# Editing a minibinder against a HepT-like protein

Our target is a HepT-like domain-containing protein from Chloroflexota.

Target sequence: MTPIQIERLAAEIENELEHLERIKTQIEEAGSRFGATAPDGFEIQGVALVLHDFYNAAENIFKRIALELGEGLPQGGEWHAVLLRNMTLRIPTLRPPVIRGETASSLDEFRRFRHRVRHAYGFTLRWSTLRGLLTEFDEAYHALVADVRQFVTFLKTMAKAD

Starting binder: MREPTAEERLEMVRRALRESIYVRDPEERAYLEGFAEELKRRAETSGYARLYYSVFDALLRFIQ

Backbone model:
């Protein structure tokens, strides 16, 4: 990759981090709204869409990294899970891990939930499940952002190397 | 640029559904359009309008 290509990737990741911050605000609003008052079935679906958007934004970062660094996307029906796992690997001569293993473990719960949202509209979603994800969100979000910011620092260091 | 109204957001969802290559099933399109119509109603009648606008934005990303 040229220094310009690396800087572009870093800028694209920073844009996705800004999007993640907006999603954090949206999730915090849901937690505040429903802290004392349980949502109805319609509101459960709405919260599920916001949680789906969180993992989708995280995965977009991972996809950009894999594609721009020439790793490519995984093949097969489980490629979402493989992509997440691959982000924990050091790839010699290419990149350090993008995220820690514990960050991936936290995100995996949201990845599995996103799959369910894609395939089950309506009242099959349970508030207890969503409440658990809202409880786990803050830790997952901050771990993701911290690890991704560290990776952006690596990219910028690589861009400055002749 | 000002924030879209609830009606403008509903029209954005309708356009996204017509153009989506991912949401093709007529029953799913009807469900998501009905969901967006209820979002508009709640955004216009609730003290939590910002939450419903957040859900609109997530719905648009889901369709696209």
């Amino acid at each position: 990759m040229t220094p310009i290509q690396i800087e572009r990737l870093a800028a694209e990741i920073e844009n996705e981090l800004e999007h993640l911050e907006r999603i954090k605000t949206q999730i915090e609003e849901a937690g505040s709204r429903f802290g004392a008052t349980a949502p109805d079935g319609f509101e459960i679906q709405g919260v599920a869409l916001v949680l789906h958007d969180f993992y989708n934004a995280a995965e977009n970062i991972f996809k950009r990294i894999a594609l721009e660094l020439g790793e490519g996307l995984p093949q097969g029906g489980e490629w979402h899970a493989v992509l997440l796992r691959n982000m924990t690997l050091r790839i010699p001569t290419l990149r350090p891990p993008v995220i820690r293993g514990e960050t991936a473990s936290s995100l995996d719960e949201f990845r599995r939930f996103r799959h369910r949202v894609r395939h089950a509209y309506g009242f099959t979603l349970r508030w207890s499940t969503l409440r658990g994800l809202l409880t786990e969100f803050d830790e997952a979000y901050h771990a993701l952002v911290a690890d991704v910011r560290q990776f952006v620092t690596f990219l910028k260091t690589m861009a400055k190397a002749d | 640029m000002r924030e879209p109204t609830a009606e403008e957001r509903l029209e954005m969802v309708r356009r996204a559904l017509r153009e989506s290559i991912y949401v093709r099933d007529p029953e799913e399109r009807a469900y998501l359009e009905g969901f967006a119509e209820e979002l508009k109603r709640r955004a216009e009648t609730s003290g939590y309008a910002r939450l419903y606008y957040s859900v609109f934005d997530a719905l648009l990303r889901f369709i696209q």

Every structure and binding outcome here is a computational prediction, and none has been measured.

## The helices facing target F42 and L49

We begin on the binder's second helix, with F35->Y + R42->N. Binder F35 rests against target F42, Q45 and L49, while binder R42 touches target F42 and forms salt bridges with target D40 and E43. The binder bearing these edits is predicted to underperform the baseline, our best design so far, which for now is the starting sequence.

The new Y35 hydrogen-bonds to the target backbone at F42 and G46. Binder N42 still touches target F42, but the salt bridges vanish, and binder L51 loses its hold on target A30, R33 and F34. Those losses may outweigh the new bonds, though this step can't separate the edits.

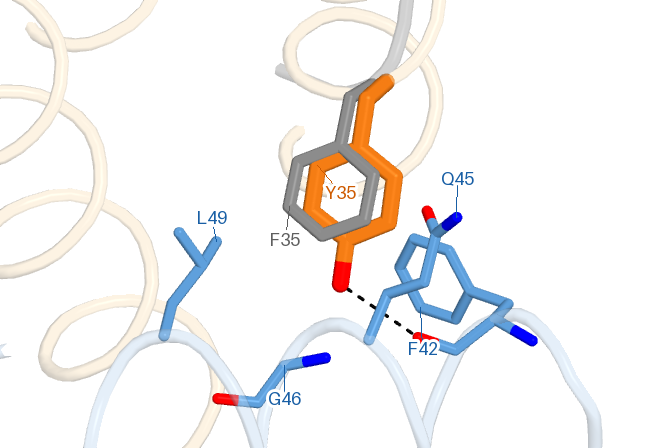
F35->Y, with the old side chain in gray, the new one in orange, and target F42, Q45, G46 and L49 in blue. The close-ups each come from a single predicted structure, whose polar contacts are dashed; the text follows the consensus of the predictions, so the two can differ.

Over on the third helix, we try R61->N. The arginine lies against target H19 and D53, hydrogen-bonding to the first and forming a salt bridge with the second. Benchmarked against the baseline, the variant ranks about equally for predicted binding, so we leave it behind. Asparagine hydrogen-bonds to both partners, which may make up for the missing charge.

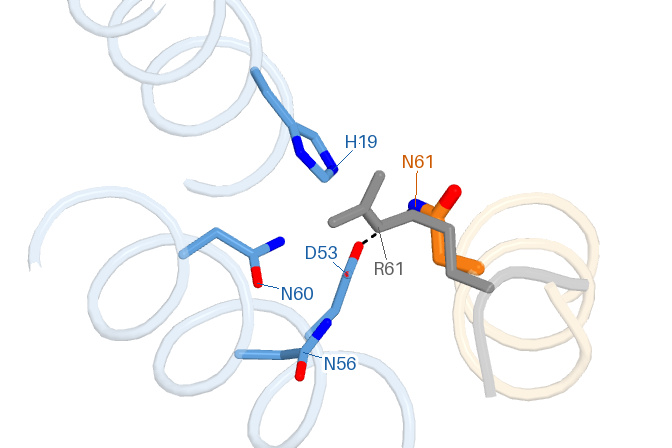
R61->N beside target H19, D53, N56 and N60.

Now take Y48->P + R50->E. Binder Y48, in a loop, leans on target R33, and binder R50, in the third helix, meets target E29. With this pair, the binder is expected to bind about as tightly, and the baseline stays. The backbone at P48 hydrogen-bonds to target R33, as does binder Y52, while E50 puts a negative charge near target E29. Perhaps the gains and the repulsion cancel, or perhaps neither position matters much.

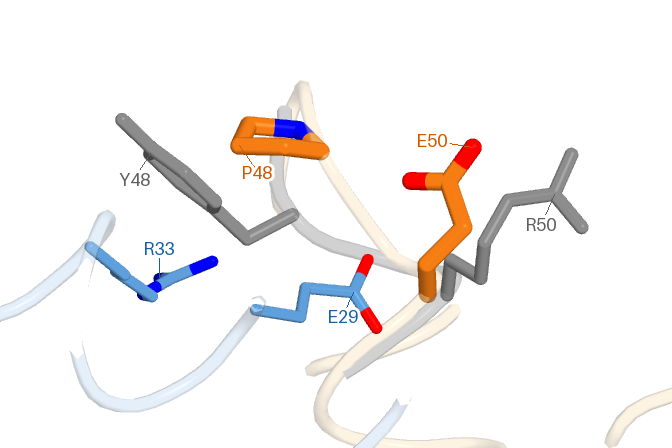
Y48->P + R50->E with target E29 and R33.

Our next step is E38->A + V55->A. On the binder's second helix, E38 touches target F42, and on the third, V55 sits over target G46. The edited binder is modelled to engage the target far less tightly than the baseline does. It can't be placed reliably, so we have no new contacts to inspect. Alanine shortens both side chains and plausibly leaves gaps, but either edit could be responsible.

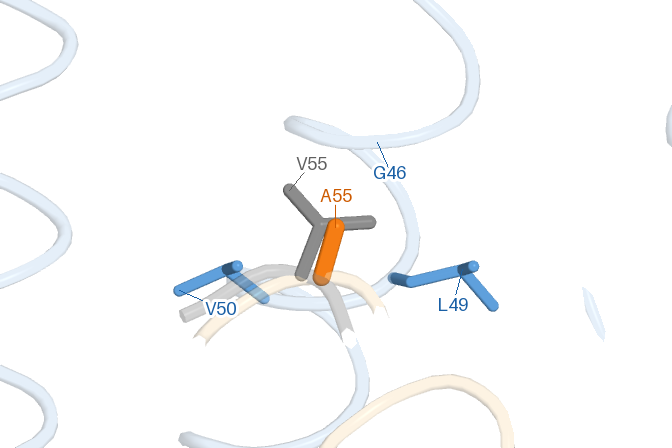
V55->A near target G46, L49 and V50.

What about A58->L? This third-helix alanine nestles against target L49 and V50. The edit is expected to weaken binding, and the modelled arrangement is uncertain. Leucine suits such greasy neighbours chemically, so the likely trouble is size: there may be room for little more than a methyl group.

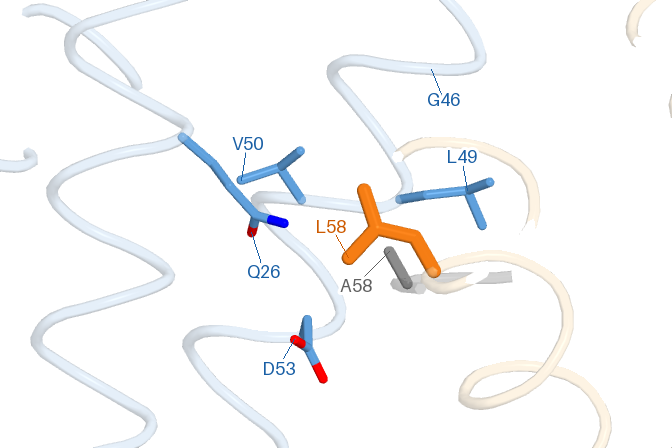
A58->L among target Q26, G46, L49, V50 and D53.

Staying on that helix, we make Y52->M + S54->N. Binder Y52 lies against target F42 and hydrogen-bonds to target E43, and binder S54 touches target Q26. In the prediction, the binder bearing both edits underperforms the baseline. Methionine still reaches target F42 and asparagine still meets target Q26, but the bond to E43 is gone. That points toward the tyrosine's hydroxyl, although neither edit is tested alone.

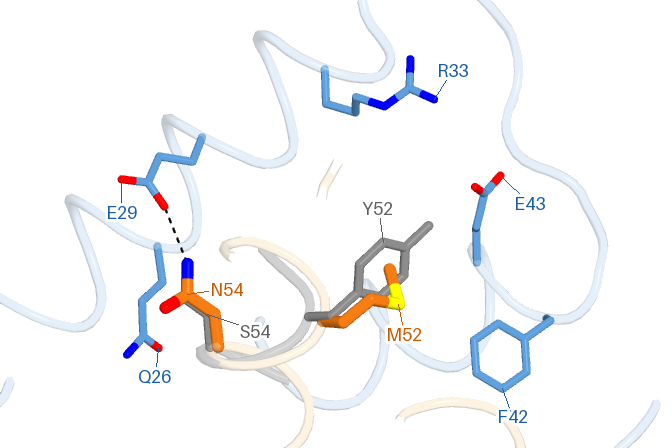
Y52->M + S54->N with target Q26, E29, R33, F42 and E43.

## Around target F42 and Q45

Next comes L39->S + Y48->A. Binder L39, in the second helix, presses against target F42, and the loop's Y48 contacts target R33. Set against the baseline, this variant ranks lower for predicted binding and yields no trustworthy arrangement. Since we have seen Y48 replaced without an overall penalty, suspicion falls on the small, polar serine, a poor substitute for leucine beside an aromatic ring.

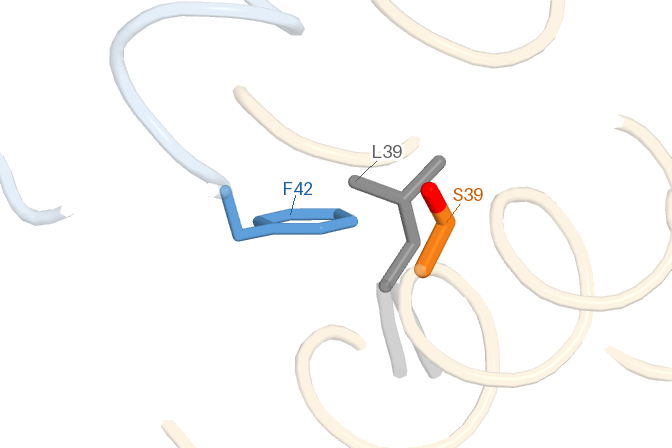
L39->S next to target F42.

Consider R42->H + R50->M. Binder R42 pairs with target D40 and E43 while touching target F42, and binder R50 lies beside target E29. With these edits, the binder is expected to bind far less tightly. Its position is unresolved, so we reason from chemistry: histidine is shorter than arginine and mostly neutral, and is unlikely to sustain those salt bridges. The methionine may also contribute.

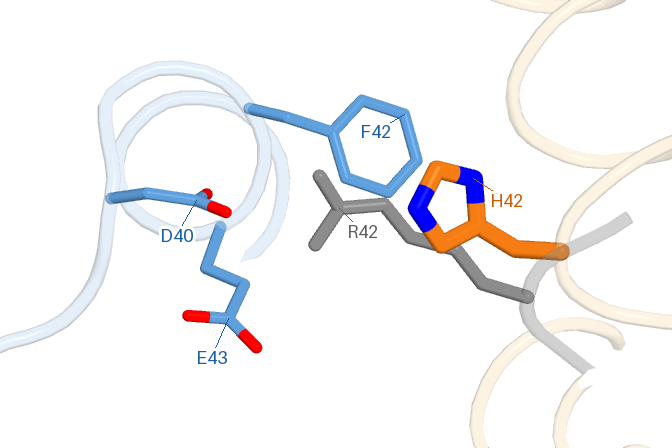
R42->H beside target D40, F42 and E43.

Then we have Y31->F + V55->A. Binder Y31, in the second helix, hydrogen-bonds to target Q45 and rests on target Y121, while binder V55 covers target G46. This binder is predicted to engage the target far less tightly than the baseline does, with no dependable structure to read. Phenylalanine lacks the hydroxyl for that hydrogen bond. Notice also that both steps containing V55->A fare very poorly, which suggests, without proving, that position 55 needs bulk.

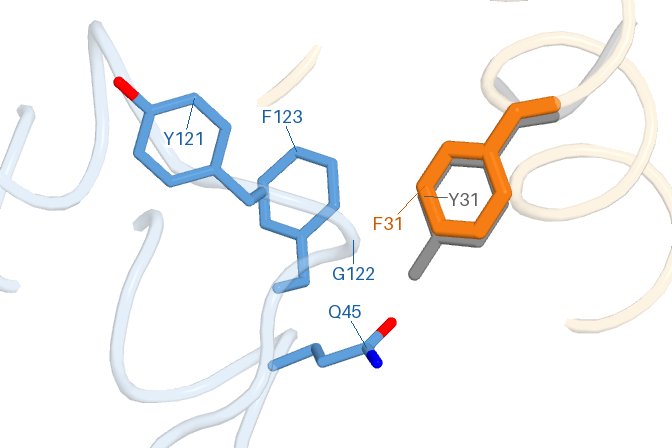
Y31->F with target Q45, Y121, G122 and F123.

## The target helix from F42 to H52

Here we try L59->I, at a third-helix leucine that touches target L49. The edit is expected to weaken binding. Isoleucine touches the same residue, so the contacts don't explain the result. Its branch close to the backbone may simply fit this helix less comfortably.

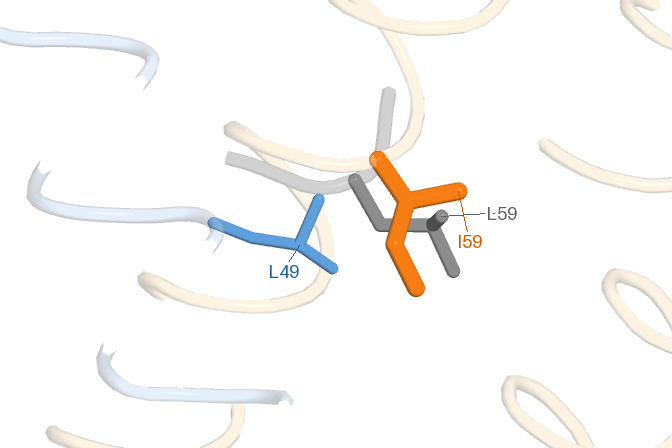
L59->I next to target L49.

Back on the second helix, E38->F replaces the glutamate lying against target F42. The binder bearing it is predicted to underperform the baseline by a wide margin, and no reliable complex emerges. You might picture the rings stacking, but the added bulk could instead crowd the binder side chains already gathered around target F42.

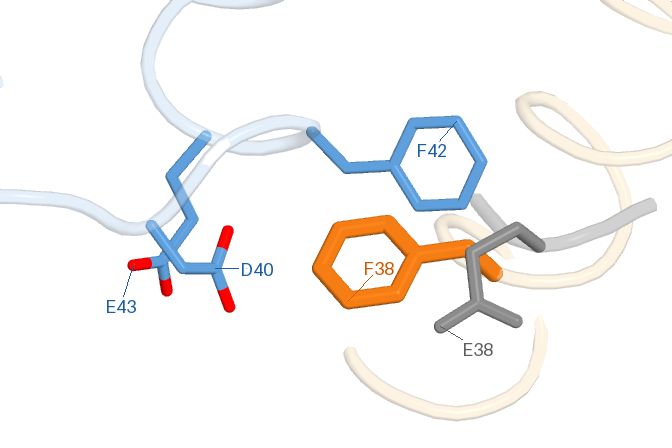
E38->F near target D40, F42 and E43.

With A58->Q, we revisit the alanine facing target L49 and V50. Compared with the baseline, this variant ranks far lower for predicted binding, and its placement is unclear. Both leucine and glutamine may be too large here, with glutamine paying an extra price for bringing a polar amide into a hydrophobic spot.

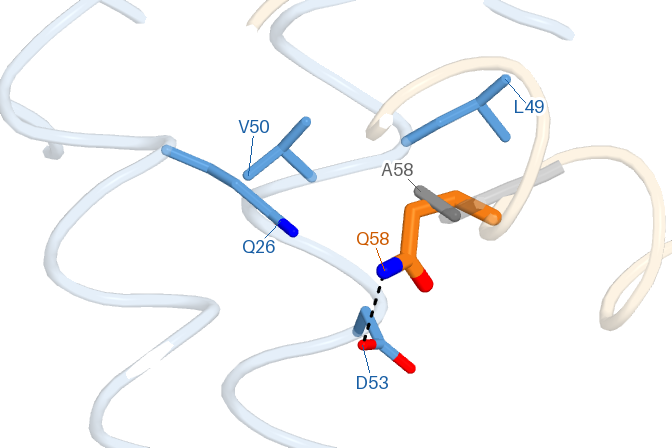
A58->Q among target Q26, L49, V50 and D53.

Now let's take F35->Y alone, changing the ring that meets target F42, Q45 and L49. With this edit, the binder is expected to bind more tightly, and it becomes our baseline.

Tyrosine gives up the contact with target L49 but stays against F42 and Q45, and it hydrogen-bonds to the target backbone at F42 and G46. Its hydroxyl probably anchors a ring that already fits. We can now infer that R42->N is the liability in our opening step.

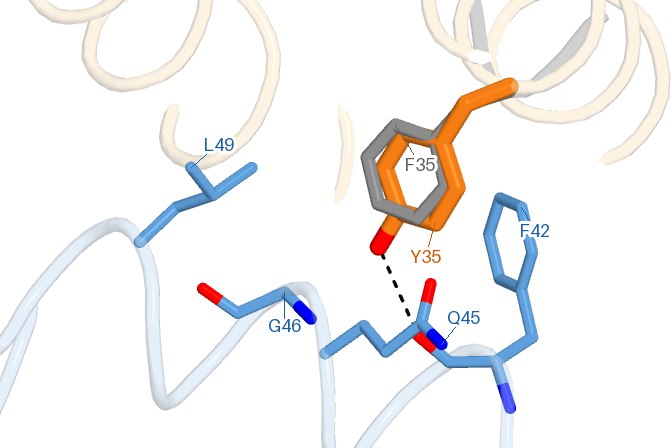
F35->Y with target F42, Q45, G46 and L49.

Carrying Y35 forward, we add V55->F + F62->I. Binder V55 touches only target G46. Binder F62, near the end of the third helix, contacts target L49, H52 and R118, with a backbone hydrogen bond to R118. The resulting binder is modelled to engage the target more tightly than the baseline does, so we keep both edits.

Binder F55 spreads across target E43, G46, V47 and V50, while I62 retains target L49 and H52 but loses R118. Glycine has no side chain, so target G46 likely leaves a hollow that a ring can fill. That is an appealing explanation, but the step doesn't isolate it.

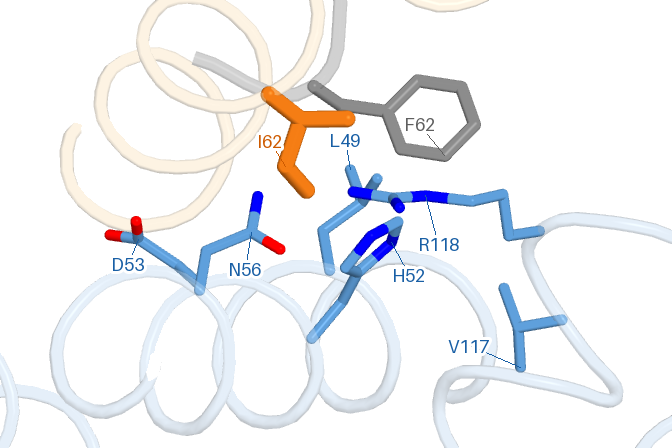
F62->I beside target L49, H52, D53, N56, V117 and R118.

On this baseline we try Y52->R + L59->K. Binder Y52 touches target F42 and bonds to target E43, and binder L59 meets target L49. The pair is expected to weaken binding greatly, and the complex is too uncertain to interpret. Arginine could in principle pair with target E43, but it sacrifices the aromatic ring, and lysine brings a charge to a greasy contact. Either could be costly.

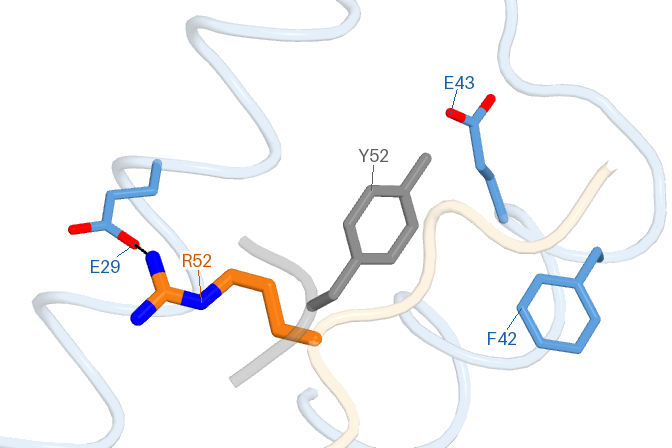
Y52->R near target E29, F42 and E43.

## The flanking contacts

We return to the binder arginine that bridges target D40 and E43 and touches target F42, this time with R42->M. The binder bearing it underperforms the baseline in the prediction. Methionine keeps the contact with target F42 but forms no salt bridges, and binder Y31 slips off target Y121. Alongside the asparagine and histidine variants, this suggests that the positive charge matters here.

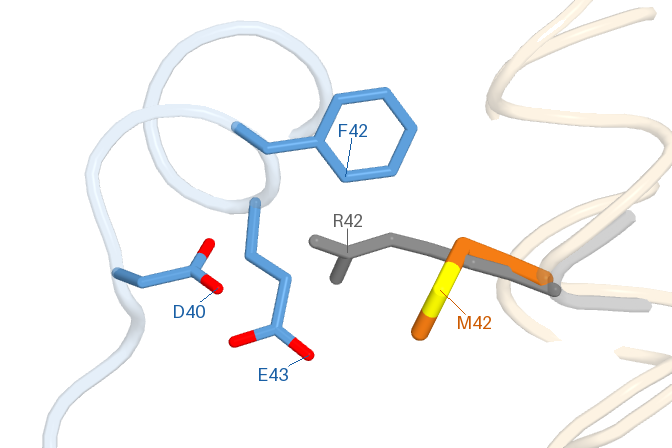
R42->M with target D40, F42 and E43.

Next is Y31->H + L59->A. Binder Y31 bonds to target Q45 and leans on target Y121, while binder L59 sits against target L49. Benchmarked against the baseline, the variant ranks lower for computed binding. Histidine preserves the hydrogen bond but loses target Y121, and alanine only grazes target L49. Reduced nonpolar contact at either site could account for the drop.

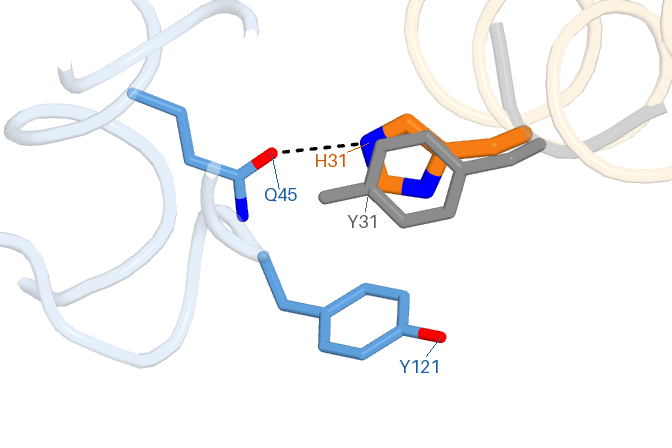
Y31->H beside target Q45 and Y121.

Now consider Y22->R + I62->F. Binder Y22 sits in a loop with no consistent target contact, and binder I62 touches target L49 and H52. With these edits, the binder is expected to bind more tightly, and both enter the baseline.

The restored F62 touches the same residues as isoleucine, without regaining target R118. Binder R22 lands near that target arginine, where we would expect repulsion. The contacts therefore don't explain the gain, and we can't assign it to either edit.

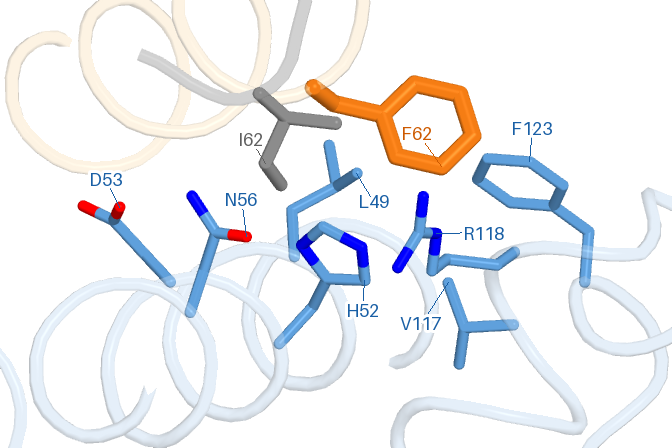
I62->F among target L49, H52, D53, N56, V117, R118 and F123.

We turn to Y48->D, at the loop tyrosine resting on target R33. This binder is predicted to engage the target about as tightly as the baseline does, so the tyrosine stays. Despite its complementary charge, aspartate makes only glancing contact with target R33. As the proline variant also suggests, this side chain probably contributes little.

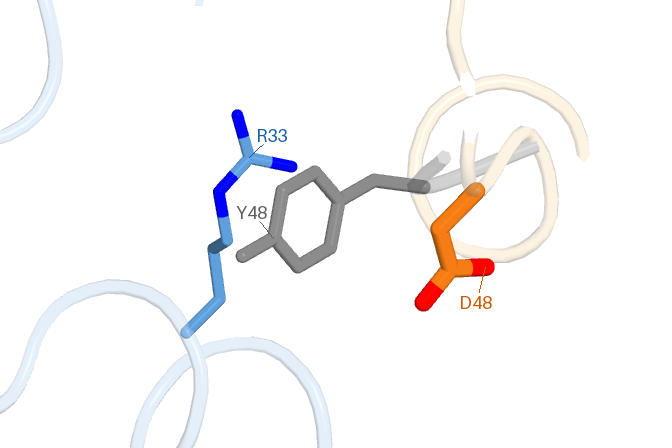
Y48->D next to target R33.

## The whole interface

Our best design carries Y22->R + F35->Y + V55->F, with position 62 back at its original phenylalanine. It ranks far above the start for predicted binding, and its interface is modelled with confidence.

Final binder: MREPTAEERLEMVRRALRESIRVRDPEERAYLEGYAEELKRRAETSGYARLYYSFFDALLRFIQ

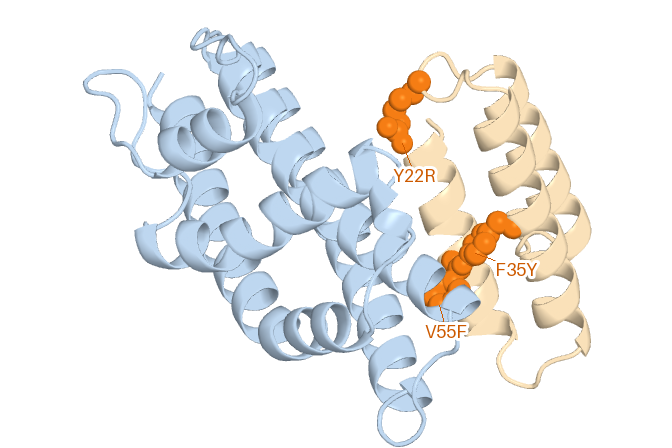
The final complex, with the target in pale blue, the binder in pale orange, and side chains that differ from the start as orange spheres.

So what does this target want? On the binder's second helix, the predictions favor tyrosine at 35, bonding to the target backbone, and arginine at 42, pairing with target D40 and E43. Single edits support both choices. Binder E38, L39 and Y52 complete the cluster around target F42, and binder Y31 and Y52 offer hydrogen bonds to target Q45 and E43, respectively.

Along the third helix, the predictions favor hydrophobic side chains of particular sizes: a small alanine at 58, leucine at 59 and, on the evidence of paired edits, phenylalanine at 55 and 62. Binder L51, never edited, covers target A30, R33 and F34. Binder position 48 looks permissive, 61 accepts a hydrogen-bonding asparagine, and the contribution of R22 remains unclear.

The predictions argue against removing the charge at binder position 42, enlarging 58 or putting phenylalanine at 38. Less directly, they also warn against shrinking 55 and against placing polar or charged side chains at 39 and 59, where the target offers a nonpolar surface.